Q: What is the target, and where does the binder sit?

A: It is an ANTAR domain-containing protein from Acidobacteriota. The site is mostly helical, with hydrophobic side chains amid polar and charged ones.

Q: The target sequence is: MEEALKPRPTQEEIDEESRRMRQLRISVELALGVIAQGQLNYEQAVELLQATRRCALELFPGKERAFDLIIQPRFRRLMNEIYRVQ

The starting 65-residue minibinder is: MTLAELLDLGFLMRQRAEEAARSTPDPEERERKRRRYDRLLDQYYDAVRAGDYEAALRIAAESKQ

This is the structural model for those sequences.
Amino acid sequence: MEEALKPRPTQEEIDEESRRMRQLRISVELALGVIAQGQLNYEQAVELLQATRRCALELFPGKERAFDLIIQPRFRRLMNEIYRVQ
Amino acid sequence: MTLAELLDLGFLMRQRAEEAARSTPDPEERERKRRRYDRLLDQYYDAVRAGDYEAALRIAAESKQ
């Protein structure tokens, strides 16, 4: 079915976005959980945050500001608690 | 292999699964593929979380089928 107007997503587009959001959520929770286990040094935790950011932006290109404002503070707060850095 | 590389591999697994599902015209078969992917991804992240990187890599290899 071809839509003459393309202002709203199809159901398949909605479902694909939902799967991308699920992958992002799982990846963020995994990364935070591994850092919370306390067995990474600071440099390893920074590398993991950066990998999480890269992967998030592959799923949602152009959302750098959203990641930095919404997701990155969760990492920074946890890392401050574990590594005592500001 | 580092934890960062294991995260990247999980994203590659997702990308491959989505491509396979998109190219599967039968809705029932497509849903079976997505359920299989969800199981393998959960097992993959459990293995990574446990530090069992060899198990994680075996699961990633299985997901290519």
């Amino acid at each position: 079915m071809e839509e003459a107007l393309k202002p709203r997503p199809t159901q398949e587009e909605i479902d694909e976005e939902s799967r991308r959001m699920r992958q992002l959520r799982i990846s963020v929770e995994l990364a935070l959980g591994v850092i919370a286990q306390g067995q990474l040094n600071y440099e390893q935790a920074v590398e993991l945050l950066q990998a999480t950011r890269r992967c998030a932006l592959e799923l949602f290109p152009g959302k750098e500001r959203a990641f930095d404002l919404i997701i990155q503070p969760r990492f920074r707060r946890l890392m401050n608690e574990i590594y005592r850095v500001q | 292999m580092t934890l960062a590389e294991l995260l990247d591999l999980g994203f590659l697994m997702r990308q491959r699964a989505e491509e396979a599902a998109r190219s599967t015209p039968d809705p029932e078969e497509r849903e079976r593929k997505r359920r299989r992917y969800d199981r393998l991804l959960d097992q993959y992240y459990d293995a990574v979380r446990a530090g069992d990187y060899e198990a994680a890599l075996r699961i990633a290899a299985e997901s290519k089928q």

How do they meet?

A: The binder's first helix lies against target residues including Gln23, Ser27 and Cys55, and its second against Arg22, Ile26 and Leu30. Every structure and binding outcome here is computed, not measured. Each round tests a swap on the template, the best design so far.

Q: Binder Ala4 grazes target Glu47, Leu48 and Ala51. Is binding preserved with Ala4→Met?

A: No, it is predicted to fall. The variant has no reliable pose, so lack of room for methionine is only a guess.

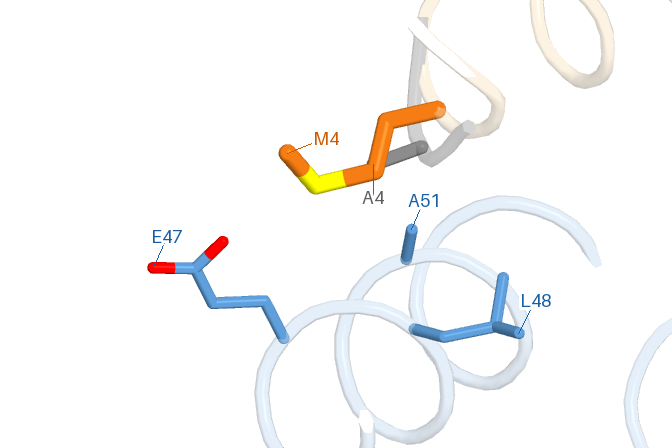
Ala4→Met beside Glu47, Leu48 and Ala51, with the old side chain gray, the new one orange and target residues blue. These views use one predicted model apiece and draw its polar contacts as dashes; only those that persist from model to model count as bonds in the text.

Q: Binder Leu7 rests against target Ser27, Ala51, Thr52 and Cys55. Is Leu7→His positive, negative or null for affinity?

A: Strongly negative, by prediction. Its placement is uncertain, but a polar ring probably suits this mostly nonpolar hollow poorly.

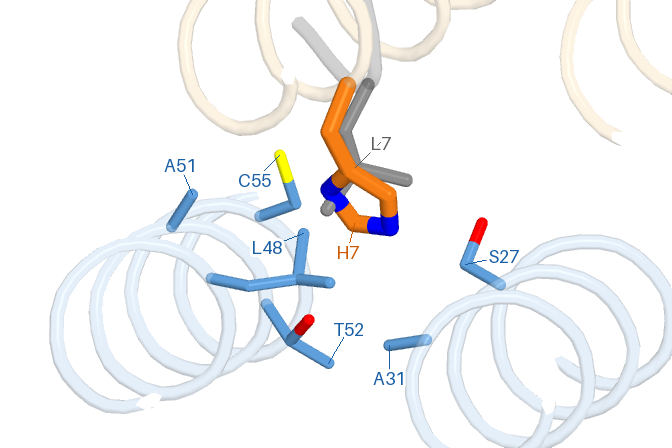
Leu7→His with target Ser27, Ala51, Thr52 and Cys55.

Q: Back at binder Ala4, with its light touch on target Glu47, Leu48 and Ala51, is Ala4→Tyr worth synthesizing for tighter binding?

A: No, it is expected to bind worse. Again there is no trustworthy pose, though both larger replacements doing worse suggests limited space.

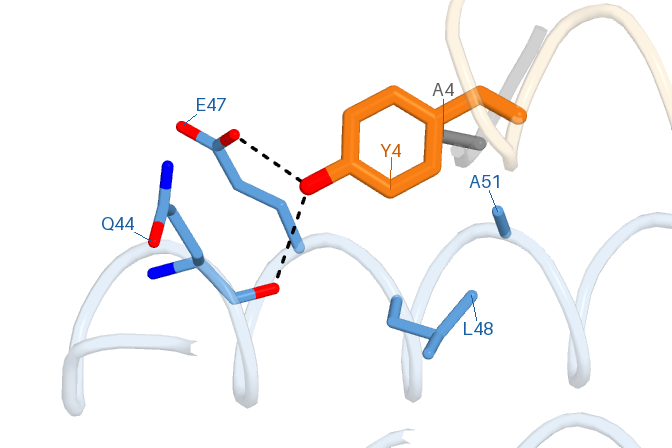
Ala4→Tyr with target Glu47, Leu48 and Ala51.

Q: Binder Tyr45 hydrogen-bonds to target Gln23 and lies against Ile26 and Leu30. Does Tyr45→Leu send binding up, down or flat?

A: Down, in the prediction. The new contacts are unclear, but leucine has neither the hydroxyl nor the broad ring, and either could matter.

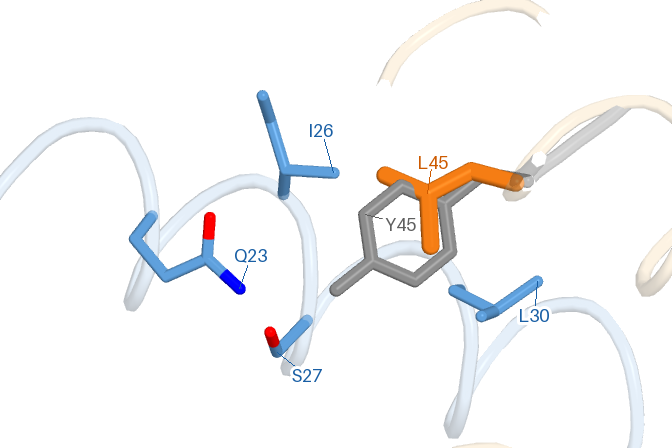
Tyr45→Leu, laid onto the earlier design's pose, with target Gln23, Ile26, Ser27 and Leu30.

Q: Binder Phe11 sits against target Gln23, Cys55 and Leu59. Does binding survive Phe11→Trp?

A: It is predicted to weaken. No dependable pose emerges; the double ring may be too bulky.

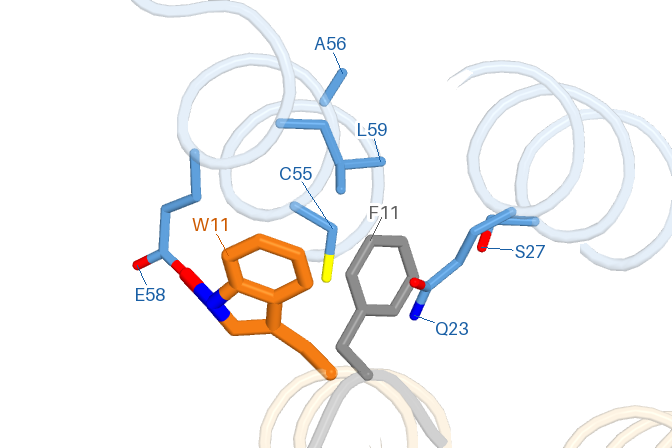
Phe11→Trp with target Gln23, Cys55 and Leu59.

Q: Binder Arg22 forms a salt bridge with target Glu16. How would you rate Arg22→Gln?

A: Most likely null for predicted affinity, so the template stays. Glutamine only brushes Glu16, while binder Arg14 gains a hydrogen bond to target Gln23, and binder Arg30 a salt bridge to target Glu12. The original bridge seems dispensable, or these make up for it.

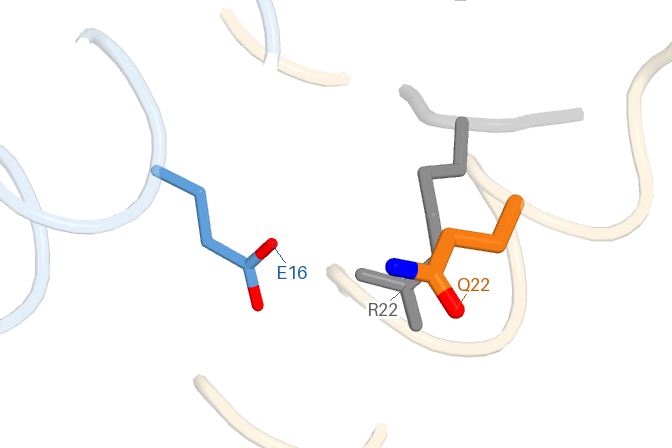
Arg22→Gln with target Glu16.

Q: Returning to binder Phe11, against target Gln23, Cys55 and Leu59, is Phe11→His worth making?

A: Yes, predicted binding is much stronger, and this becomes the template. Histidine keeps those contacts and adds hydrogen bonds to target Gln23 and Ser27. A smaller side chain that tolerates polar neighbors may fit this partly polar spot better.

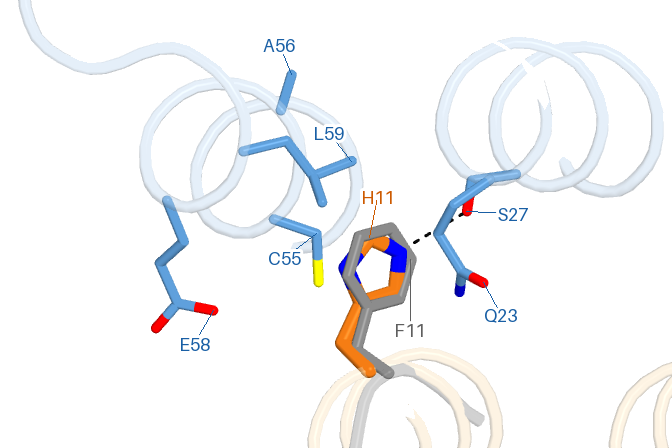
Phe11→His with target Gln23, Ser27, Cys55 and Leu59.

Q: In this template, binder Leu3 leans on target Val34. Up, down or flat for Leu3→Ala?

A: Sharply up, as modelled, and the swap is carried forward. Ala3 meets target Leu48 instead, and binder Ala4 and Leu7 now pack there too. Binder His11 lets go of target Gln23 and its hydrogen bond to Ser27, and bonds to Glu58. Removing bulk plausibly lets the helix settle differently.

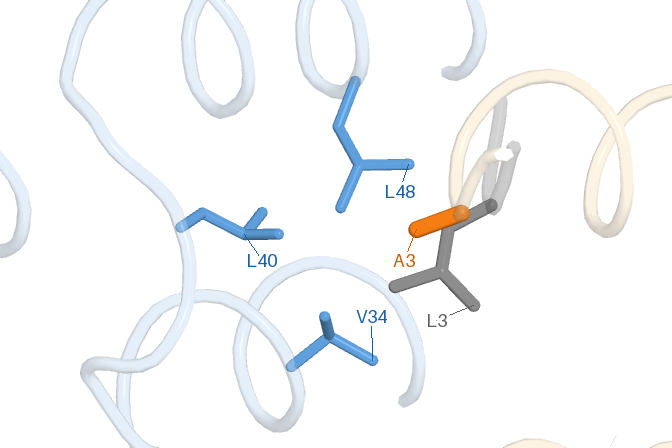
Leu3→Ala with target Val34, Leu40 and Leu48.

Q: Binder Val48 touches target Leu30. Is binding preserved with Val48→Ala?

A: No, the prediction is weaker. Alanine still reaches Leu30, but binder Arg49 loses a backbone hydrogen bond with target Gln37. Valine's extra bulk may help hold this end of the second helix in position.

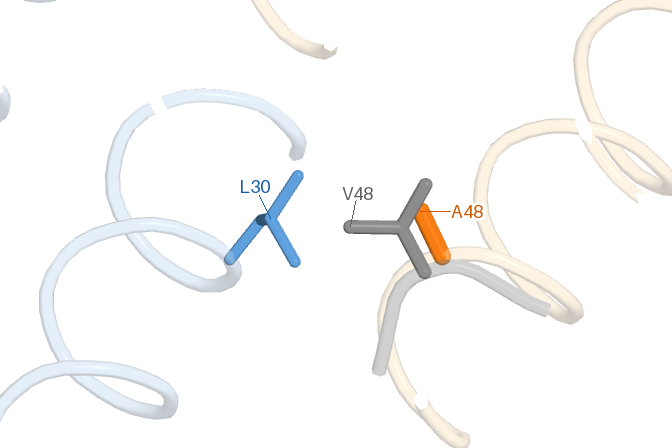
Val48→Ala with target Leu30.

Q: Binder Arg14 lies along target Gln23 and Leu59. Is Arg14→Tyr positive, negative or null?

A: Positive in the prediction, making it the new template. Tyrosine keeps both contacts and adds target Arg20. Its ring probably offers a broader packing surface, and it removes a positive charge near the target's arginines.

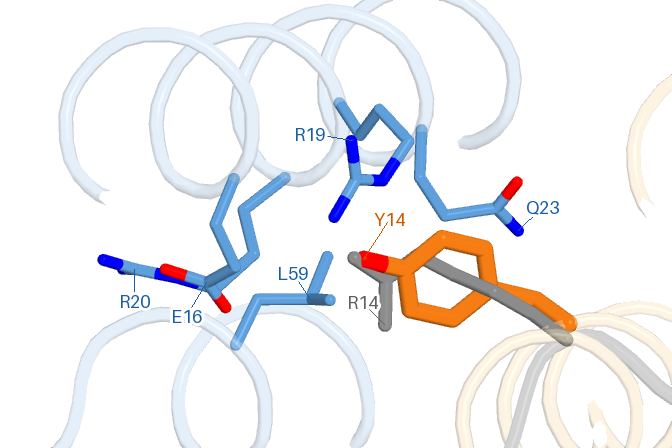
Arg14→Tyr with target Arg19, Arg20, Gln23 and Leu59.

Q: Binder His11 now touches target Cys55, Glu58 and Leu59, with a hydrogen bond to Glu58. Is His11→Met worth synthesizing?

A: Probably not; computed binding is about the same, so histidine stays. Methionine packs against the same residues without the hydrogen bond. That suggests fit matters more here than any particular polar bond.

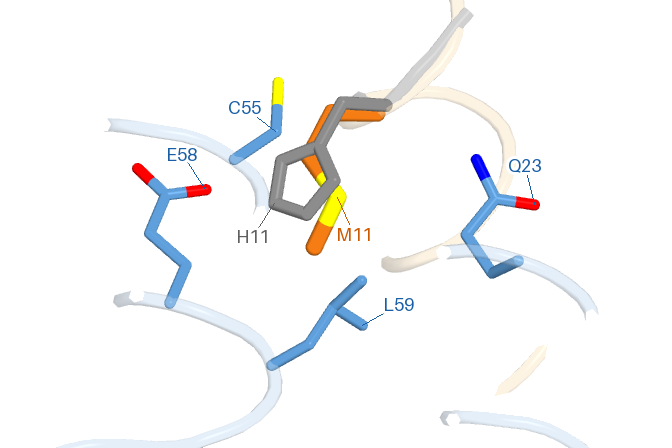
His11→Met with target Cys55, Glu58 and Leu59.

Q: Binder Tyr14 spans target Arg20, Gln23 and Leu59. Which way does Tyr14→Leu move binding?

A: Far down, by prediction. Leucine reaches only Gln23. Binder Gln15 also loses its hydrogen bond to target Glu58, and binder Glu18 its packing on target Arg19. Hydrophobicity alone seems insufficient without the reach to span this patch.

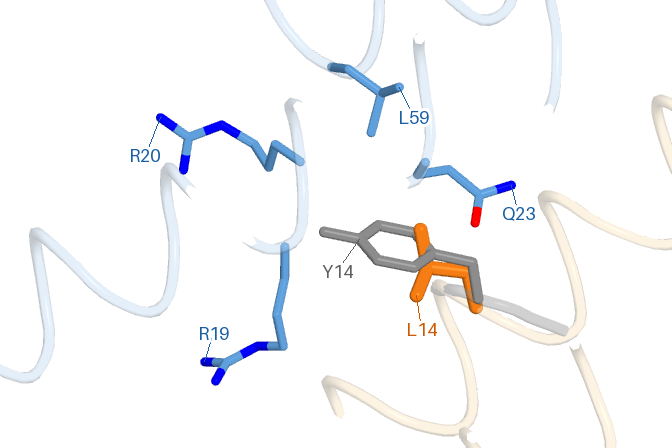
Tyr14→Leu with target Arg19, Arg20, Gln23 and Leu59.

Q: Binder Ala3 nestles against target Leu48. Does binding hold with Ala3→Val?

A: Yes, it is predicted to be essentially preserved, and the template is unchanged. Valine touches target Val34 and Leu40 as well as Leu48. It apparently fits, though the added contacts bring no evident gain.

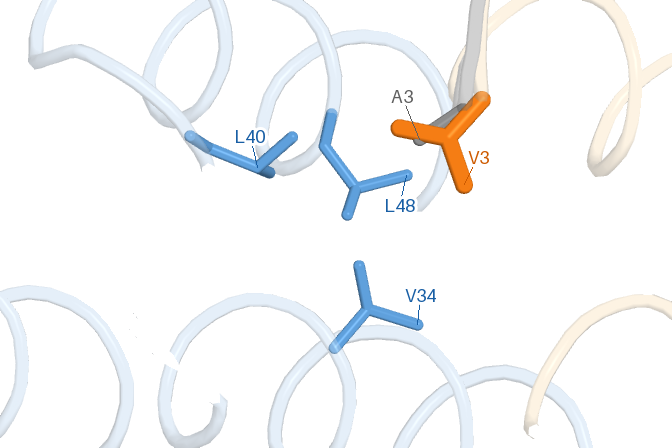
Ala3→Val with target Val34, Leu40 and Leu48.

Q: Binder Leu7 is now surrounded by target Ser27, Leu48, Ala51, Thr52 and Cys55. How does Leu7→Arg rate?

A: Strongly negative for predicted affinity. Arginine hydrogen-bonds to Ser27 and still touches Leu48 and Cys55, but loses Ala51 and Thr52. Binder Tyr14 also comes away from target Arg20. A long, charged side chain probably cannot fill this hollow as leucine does.

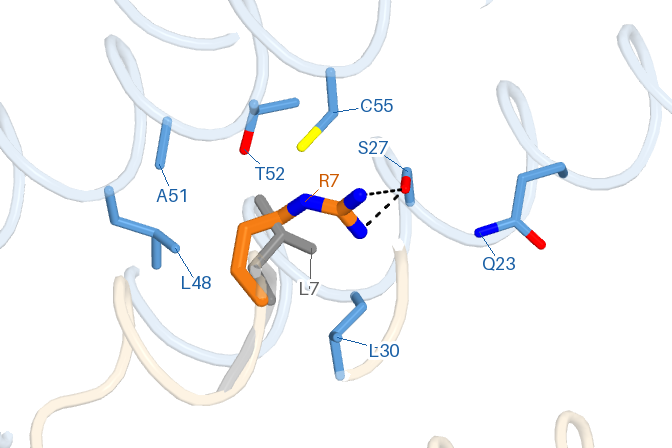
Leu7→Arg with target Ser27, Leu48, Ala51, Thr52 and Cys55.

Q: With binder Ala3 still against target Leu48, is Ala3→Pro worth making?

A: Probably not; binding is expected to stay level, and alanine remains. Proline trades Leu48 for target Val34 and Leu40. It is compact and often tolerated in a helix's first turn, which may explain the result.

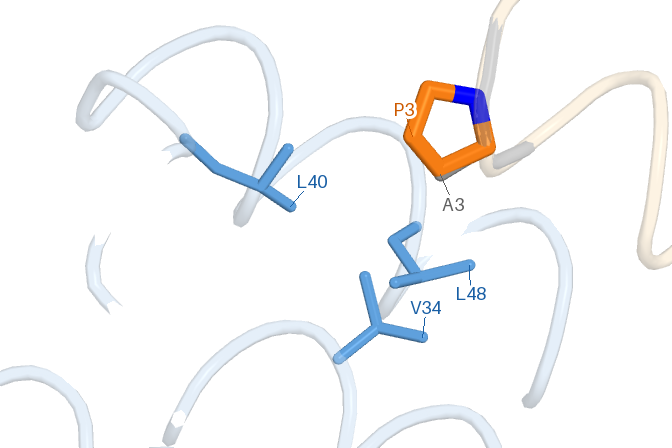
Ala3→Pro with target Val34, Leu40 and Leu48.

Q: Binder Leu7 still fills the space among target Ser27, Leu48, Ala51, Thr52 and Cys55. Up, down or flat for Leu7→Asn?

A: Down, as computed. Asparagine hydrogen-bonds to Ser27 and touches Leu48, but gives up Ala51, Thr52 and Cys55. As with arginine, a polar bond seems a poor exchange for nonpolar packing.

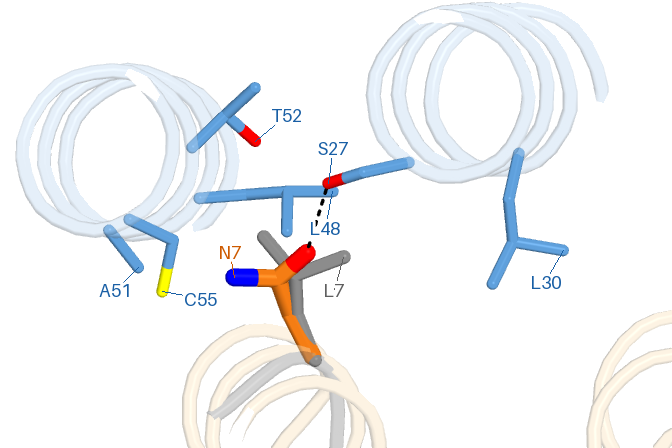
Leu7→Asn with target Ser27, Leu48, Ala51, Thr52 and Cys55.

Q: Which design comes out best?

A: The one carrying Phe11→His, Leu3→Ala and Arg14→Tyr. It has a confidently modelled interface and is predicted to bind far better than the start.

Its sequence is: MTAAELLDLGHLMYQRAEEAARSTPDPEERERKRRRYDRLLDQYYDAVRAGDYEAALRIAAESKQ

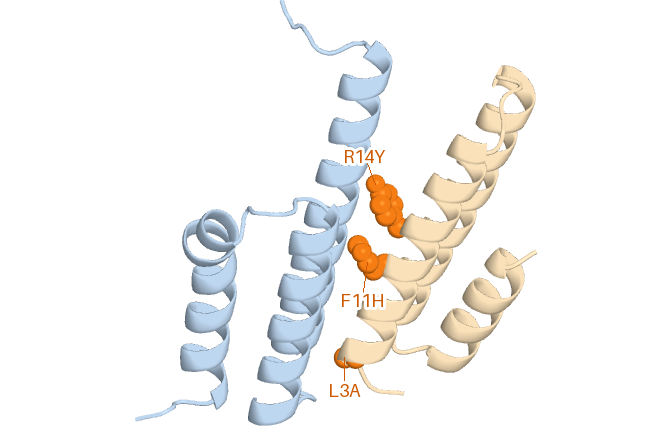
The final complex, with the target pale blue, the binder pale orange and side chains that differ from the start as orange spheres.

Q: So what does this target want from a binder?

A: On the first helix, the predictions favor leucine at binder position 7, filling the hollow around target Ala51, Thr52 and Cys55. Position 11 does well with histidine or methionine against target Cys55 and Leu59, and position 14 with tyrosine across target Arg20, Gln23 and Leu59. Near target Leu48, they favor compact residues: alanine, valine or proline at position 3, and alanine at 4.

On the second helix, they favor keeping Tyr45 and Val48 against target Leu30. Binder Asp8, Glu18 and Asp42 form salt bridges with target Arg54, Arg19 and Arg22 respectively, though no swap tests them.

They disfavor polar or charged residues at binder position 7, bulk at 4, and leucine at 3 or 14. They also weigh against phenylalanine or tryptophan at 11, and against shrinking 45 or 48.